# Reshaping a minibinder against Nob1

The target, endoribonuclease Nob1 from a Thermoprotei archaeon: MESSTRFVFVERGGSRPKEPCIAVLDATAVLCGGLEVLREKLCYTVPEVLEEVKTTRHRAHLEAFMDLGLLKVSTPPGSYVNRALEAAKRTGDYERLSKTDLQVIALALQLSEERGESVELVSDDYAVQNVASHLGVKYRSLKVRPIKLRVKWAYKCTACGSIQQEYVEVCPICGHKMRRVSLRREEV

The starting binder, 67 residues long: QRRRRRREKRRRYERNKRQLIKAKKALKKVQSSGGGDDEETREVIEFIKERIVMLKKAIEEEEKEIQ

Predicted starting complex, target first:
Amino acid sequence: MESSTRFVFVERGGSRPKEPCIAVLDATAVLCGGLEVLREKLCYTVPEVLEEVKTTRHRAHLEAFMDLGLLKVSTPPGSYVNRALEAAKRTGDYERLSKTDLQVIALALQLSEERGESVELVSDDYAVQNVASHLGVKYRSLKVRPIKLRVKWAYKCTACGSIQQEYVEVCPICGHKMRRVSLRREEV
Amino acid sequence: QRRRRRREKRRRYERNKRQLIKAKKALKKVQSSGGGDDEETREVIEFIKERIVMLKKAIEEEEKEIQ
């Protein structure tokens, strides 16, 4: 039996999705890890990120994502850029950040204020993350891959608690009724 | 609402058909970019192909409902 992965029971009726549905991507995120985010979220980036993409292959990839409506390009207003700049100076990260980084942070700030908790900045750059944190902008790293939460159906005995991965009508251990439960993959 | 109006179903059907055309064009563009042996390009190609399959299935289901 495939049991090398531990599962933690999540009873029905509990949780609503709390993950942001909009992602603002820096250059690395667009090129190196964006497909999974593009599947799940509406993605934004800035024109400066597109200008950094030099190869014909990568430009073709980005154009495809934009044509499909999966990646939107937006320029943040200057007031948001100034706020990102001021935050970077306060955190001491200013010299580590490019103009493009500031544009990305500014766009994430703008969208966070317009859309609330539904926005996150996707970047592996610690300085970008630190400035975003000081601005109250949610962020996520690509290299610390989030454990994918798979909602997996299983069947639990109402009497003894035995768990079966496939449908069975009657518990193979004690003979009592089985009920469907949802499992979430949890890693420690 | 448990049920959508017939006009909303028709609009979604037409939108899905337009998106299928765009996805097929995007696939050709990426395939023509010269990166066929590149792992990143293969991943993008597969991603677009998955979307094409999903759009074709959605269109088929909508066509059955029209009948």
């Amino acid at each position: 039996m495939e049991s090398s992965t531990r599962f933690v029971f999540v009873e029905r009726g509990g949780s609503r999705p709390k993950e942001p549905c909009i992602a603002v991507l820096d250059a690395t995120a667009v090129l190196c890890g964006g497909l999974e985010v593009l599947r799940e979220k509406l993605c934004y980036t800035v024109p400066e990120v597109l200008e950094e993409v030099k190869t014909t292959r990568h430009r073709a990839h980005l154009e495809a994502f934009m044509d499909l409506g999966l990646l939107k390009v937006s320029t943040p207003p200057g007031s948001y850029v100034n706020r990102a700049l001021e935050a970077a100076k306060r955190t001491g990260d200013y010299e580590r950040l490019s103009k493009t980084d500031l544009q990305v942070i500014a766009l994430a700030l703008q969208l966070s204020e317009e859309r609330g908790e539904s926005v996150e900045l996707v970047s592996d750059d610690y300085a970008v993350q630190n400035v975003a944190s000081h601005l109250g902008v949610k962020y996520r790293s690509l290299k610390v891959r989030p454990i994918k939460l798979r909602v997996k159906w299983a069947y639990k005995c109402t009497a003894c608690g035995s768990i079966q991965q496939e449908y069975v009508e009657v518990c193979p251990i004690c003979g009592h009724k089985m009920r469907r439960v949802s499992l979430r993959r949890e890693e420690v | 609402q448990r049920r959508r109006r017939r006009r909303e179903k028709r609009r979604r059907y037409e939108r899905n058909k337009r998106q299928l055309i765009k996805a097929k064009k995007a696939l050709k563009k990426v395939q023509s970019s010269g990166g066929g042996d590149d792992e990143e390009t293969r991943e993008v190609i597969e991603f677009i192909k998955e979307r094409i399959v999903m759009l074709k299935k959605a269109i088929e289901e909508e066509e059955k409902e029209i009948q």

Every structure here is computed, and the effect of each swap is inferred from modelling rather than measured.

The site is mostly helical. Target L35, A64, F65, L68 and L70 offer a nonpolar surface, bordered by R39, R57, H58, H61, E63 and D67. The binder lays two helices against it. Each candidate is made from, and compared with, the best design so far, called the working design.

## V30N

Binder V30, on helix 1, rests against target H61. In the model, V30N behaves as a compromised binder. The asparagine contacts target A60 and hydrogen-bonds to its backbone, but the H61 contact goes, as does the salt bridge from binder K29 to target D67. A polar group must shed water to enter an interface, and one hydrogen bond may not repay that cost.

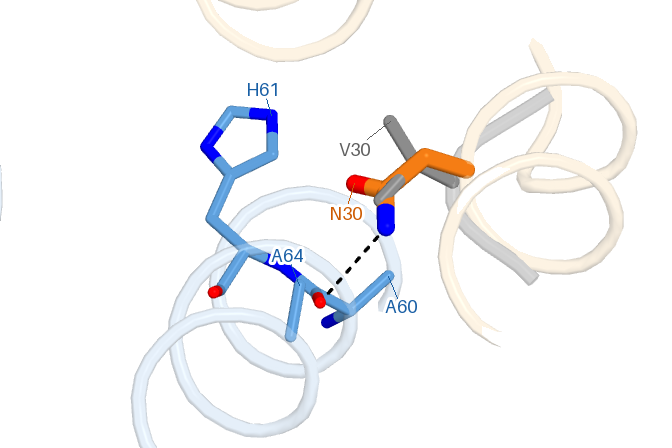
V30N near target A60, H61 and A64, with the old side chain gray, the new one orange and target residues blue. Here and below, any dashes link polar atoms that lie close in one sampled model; the description keeps to bonds found in a majority of the models.

## G35E and R51W

Binder G35, in the loop, grazes target R57, while R51 on helix 2 lies against target L70. In silico, this candidate's affinity is on par with the working design's, and neither swap is kept. The glutamate finds no steady partner, and the tryptophan still meets only L70. The pose shifts, and binder K29 loses its salt bridge to target E63. The large ring seems to add little, though the paired swap could mask an effect.

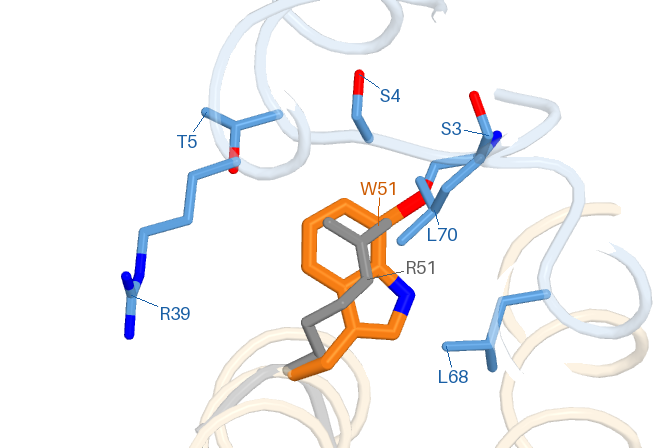
R51W with target R39, L68 and L70.

## E40D

Binder E40, on helix 2, hydrogen-bonds to target H58. Our model suggests that E40D leaves recognition of the target about the same. The shorter aspartate only brushes target H58 and H61, so that bond appears dispensable. E40 stays.

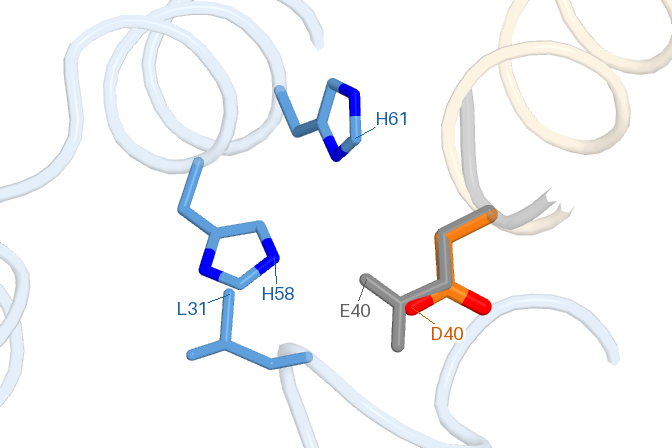
E40D beside target L31, H58 and H61.

## A26L and S33A

On helix 1, binder A26 nestles against target A64 and L68, and S33 skims target T56, R57 and A60. Predicted binding by this candidate trails the working design's by a wide margin. The model cannot place the binder with confidence, so there are no contacts to explain the drop, and neither swap can be singled out. Both are discarded.

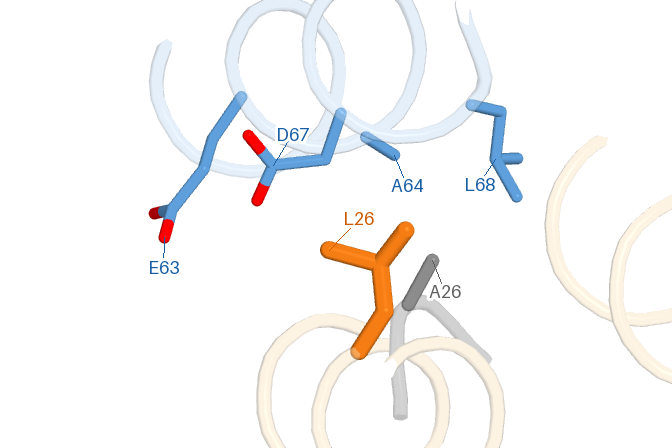
A26L with target E63, A64, D67 and L68.

## V44A

Binder V44, on helix 2, sits among target L35, H61 and F65. With V44A present, the binder's hold is expected to loosen. Alanine scarcely reaches any of the three. Removing two methyl groups probably leaves a gap in the nonpolar packing, and valine stays.

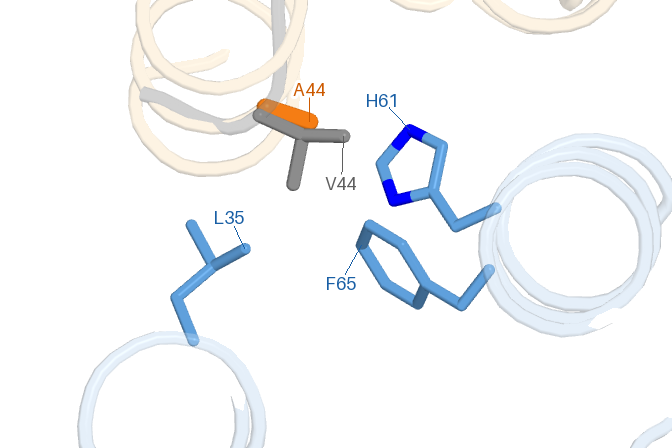
V44A facing target L35, H61 and F65.

## R51F

Binder R51 leans on target L70 alone. In the model, R51F behaves as an improved binder, and it becomes the working design. The pose shifts, and the phenylalanine meets target F7, V10, L68 and L70. Binder F47 and E50 also reach target F7, while binder Q19 hydrogen-bonds to the backbone of target L68. An uncharged ring likely suits this oily patch better than arginine. Tryptophan, tried alongside G35E, made no such network, so shape may matter too.

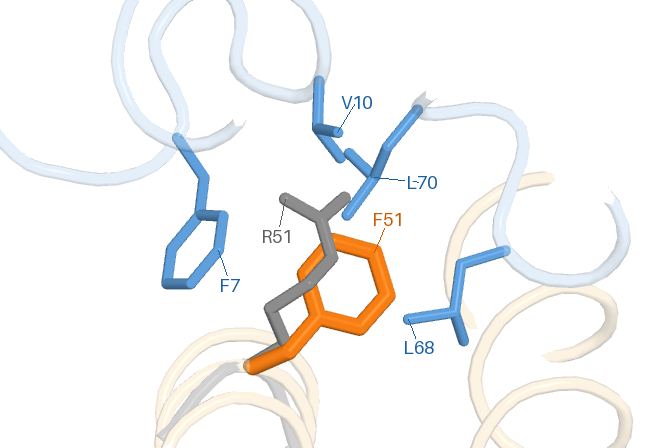
R51F among target F7, V10, L68 and L70.

## E39P

Binder E39, at the start of helix 2, has no steady target partner. Computed affinity with E39P matches the working design's. Proline makes no lasting contact either, and a helix's first turn often tolerates it. The swap is not kept.

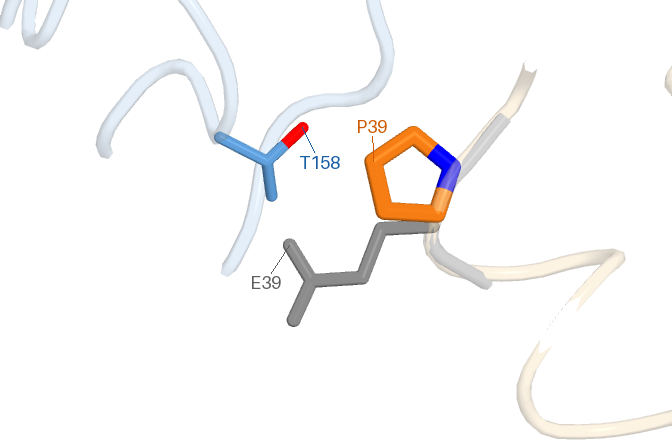
E39P shown with target T158.

## V30D

In the working design, binder V30 now only skirts target A60, H61 and A64. Our model suggests that V30D severely hinders recognition. The aspartate hardly meets H61, and the pose moves: binder A26 leaves target A64, and binder T41 loses its hydrogen bond to target H61. A charge is probably even costlier to shield from water here than asparagine was. Even a lightly engaged position can be sensitive, and V30 stays.

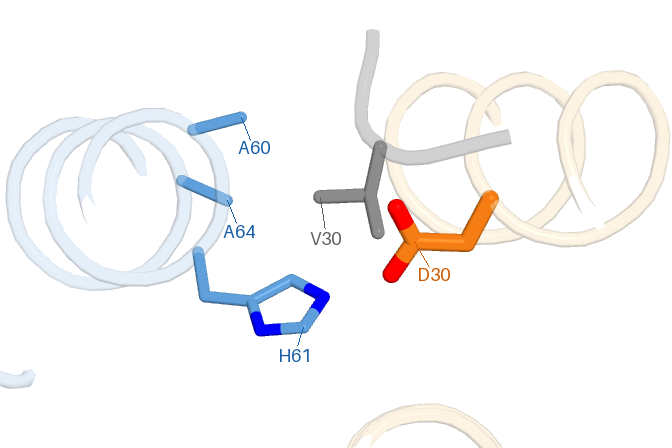
V30D near target A60, H61 and A64.

## K57R

Binder K57, late in helix 2, makes no stable target contact. Predicted binding by the K57R variant resembles the working design's. Arginine keeps the positive charge and likewise finds no partner, so lysine remains.

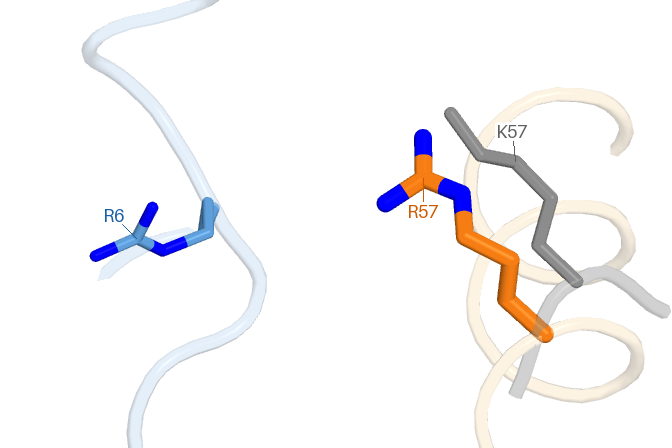
Binder K57R shown with target R6.

## E39L and I48F

Binder E39 is unengaged, and I48 on helix 2 lightly touches target A64 and L68. With both swaps present, the hold is predicted to slacken, and neither is kept. The leucine grazes target V151, while the phenylalanine presses on target A64, F65 and L68. In the shifted pose, binder K22 gains target L68, but binder V44 loses target F65 and binder T41 loses its bond to target H61. The ring may wedge its neighbors away, although its effect cannot be separated from the leucine's.

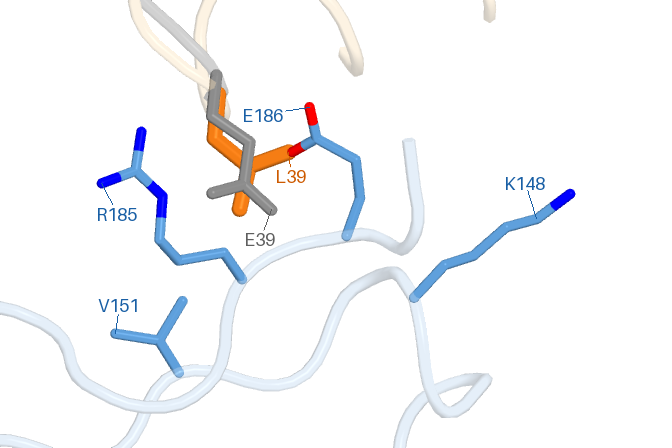
E39L with target K148, V151, R185 and E186.

## D38Q

Binder D38, in the loop, lies against target R57 and forms a salt bridge with it. In the model, D38Q behaves as an equivalent binder. Glutamine keeps the contact without the charge pairing, which suggests that this bridge contributes little. D38 stays.

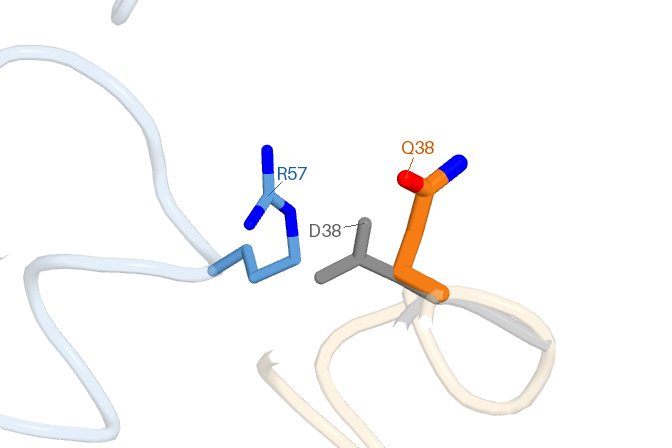
D38Q beside target R57.

## R15F and E50R

Binder R15, on helix 1, has no steady partner. Binder E50, on helix 2, touches target F7 and forms a salt bridge with target R39. In silico, this candidate's affinity declines, and it is set aside. The phenylalanine only brushes target V8, and the new arginine holds no lasting contact. As the pose shifts, binder F47 loses target L38 and F65, and binder F51 loses target V10. Repulsion from target R39 is a plausible cause, but R15F may contribute.

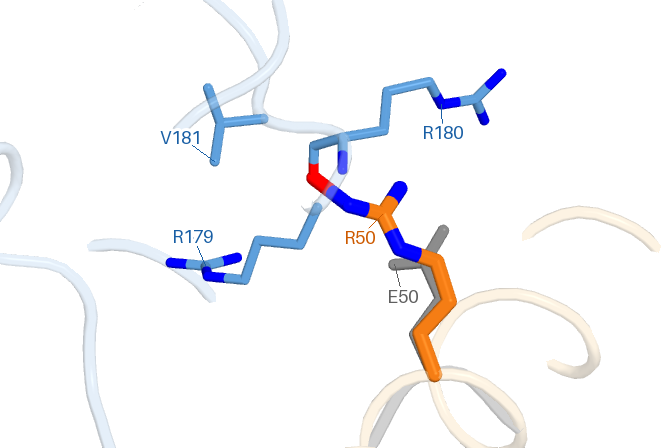
E50R shown with target R179, R180 and V181.

## L55Q

Binder L55, on helix 2, has no consistent target contact. Our model suggests that L55Q makes little difference to recognition. Glutamine is also unengaged. Binder A23 picks up target L68 while binder F51 gives up target V10, perhaps an even trade. L55 is retained.

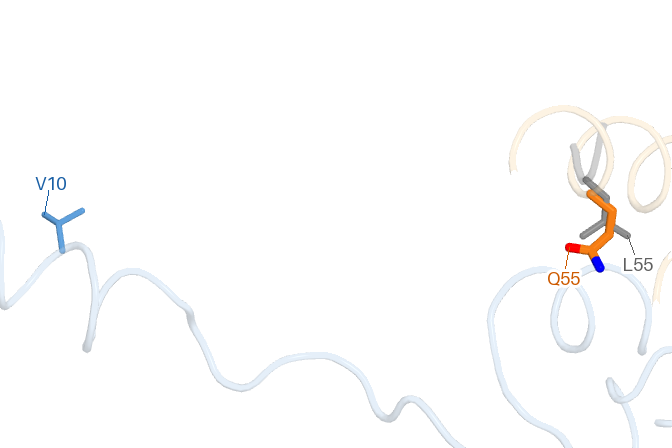
L55Q shown with target V10.

## A26Y and V30F

Binder A26 touches target A64, and V30, a helical turn away, skims target A60, H61 and A64. Predicted binding by this candidate surpasses the working design's, and both swaps carry forward. The tyrosine lies across target A64, D67 and L68 and hydrogen-bonds to D67, while the phenylalanine covers target A60, H61 and A64. The pose adjusts, giving binder K22 a salt bridge to target D67, though binder F51 loses target V10.

The target's small alanines plausibly leave a shallow surface that rings can cover. Neither swap is tested alone, so the credit belongs to the pair. The result also shows that bulk at binder position 26 is not enough to explain the earlier drop with A26L and S33A.

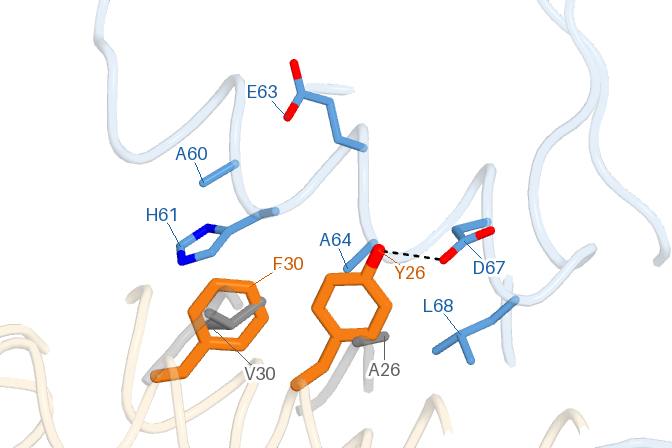
A26Y and V30F against target A60, H61, E63, A64, D67 and L68.

## E40D and E50D

Binder E40 now forms a salt bridge with target R57, and both touches and hydrogen-bonds to target H58. Binder E50 pairs with target R39. With both acids shortened, the grip is expected to hold. The aspartates preserve both salt bridges and the hydrogen bond, suggesting that exact length matters little. The glutamates stay.

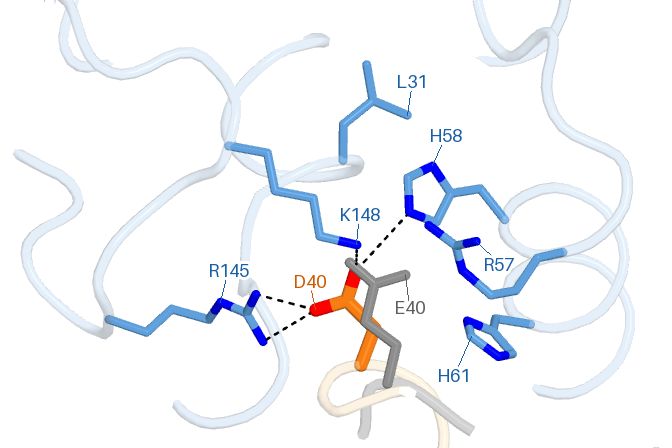
E40D with target R57, H58 and H61.

## E43Q

Binder E43, on helix 2, makes only glancing contact with target L35. In the model, E43Q behaves much like the working design, and it is not adopted. Glutamine grazes L35 in the same way. Binder E40 loses its bridge to target R57 and binder T41 its bond to target H61, so neither link seems essential here.

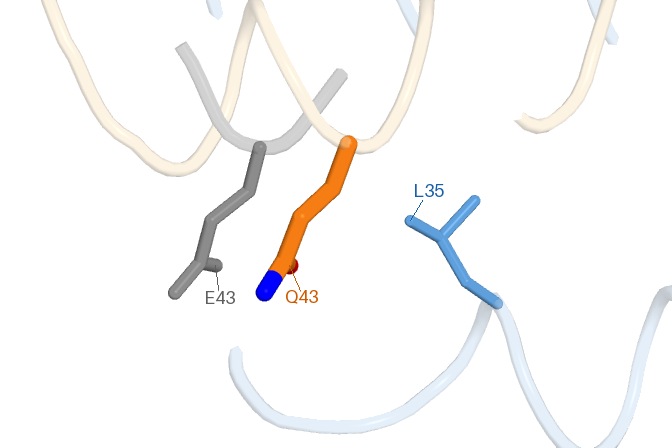
E43Q beside target L35.

## K57R in the new background

Binder K57 still lacks a steady partner. Computed affinity with K57R is level with the working design's. The arginine just brushes target M1, presumably too lightly to matter, and lysine stays.

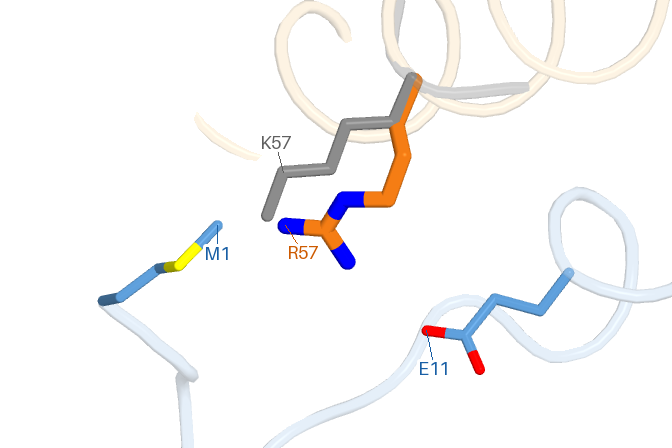
Binder K57R shown with target M1 and E11.

## What this target wants from a binder

The best design overall carries A26Y, V30F and R51F, and is predicted to bind better than the start, with a confidently modelled interface.

Its sequence: QRRRRRREKRRRYERNKRQLIKAKKYLKKFQSSGGGDDEETREVIEFIKEFIVMLKKAIEEEEKEIQ

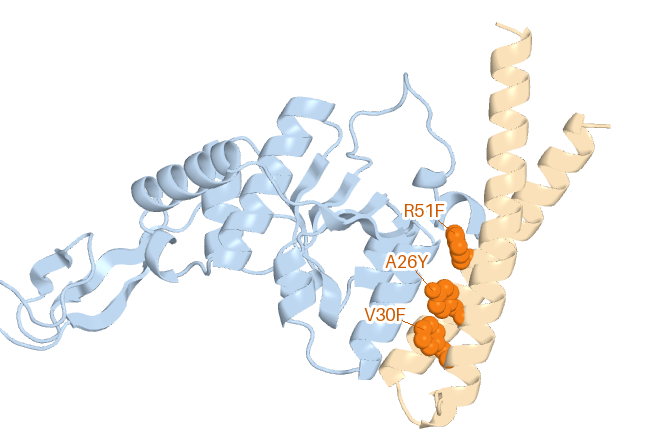
The final complex, with the target pale blue, the binder pale orange and the side chains that differ from the start as orange spheres.

The predictions favor a broad nonpolar face spanning both binder helices. On helix 1, they favor the aromatic pair Y26 and F30 over the target helix running from A60 to L68. On helix 2, binder V44 fills the space by target L35, H61 and F65, and binder F51 covers target F7, L68 and L70. Binder F47 lies between them and M54 reaches target F7 and V10, though neither is tested by a swap.

The polar rim appears more forgiving. An acid of either length at binder position 50 pairs with target R39, and binder K22 pairs with target D67. Individual polar links from binder D38, E40 and T41 can disappear with little predicted cost, and swaps at unengaged positions bring no gain.

The predictions argue against asparagine or especially aspartate at binder position 30, and against shrinking V44. They also disfavor A26L with S33A, I48F with E39L, and E50R with R15F, without isolating a cause in any pair. Added bulk is favored where it extends the packing while leaving neighboring contacts largely intact.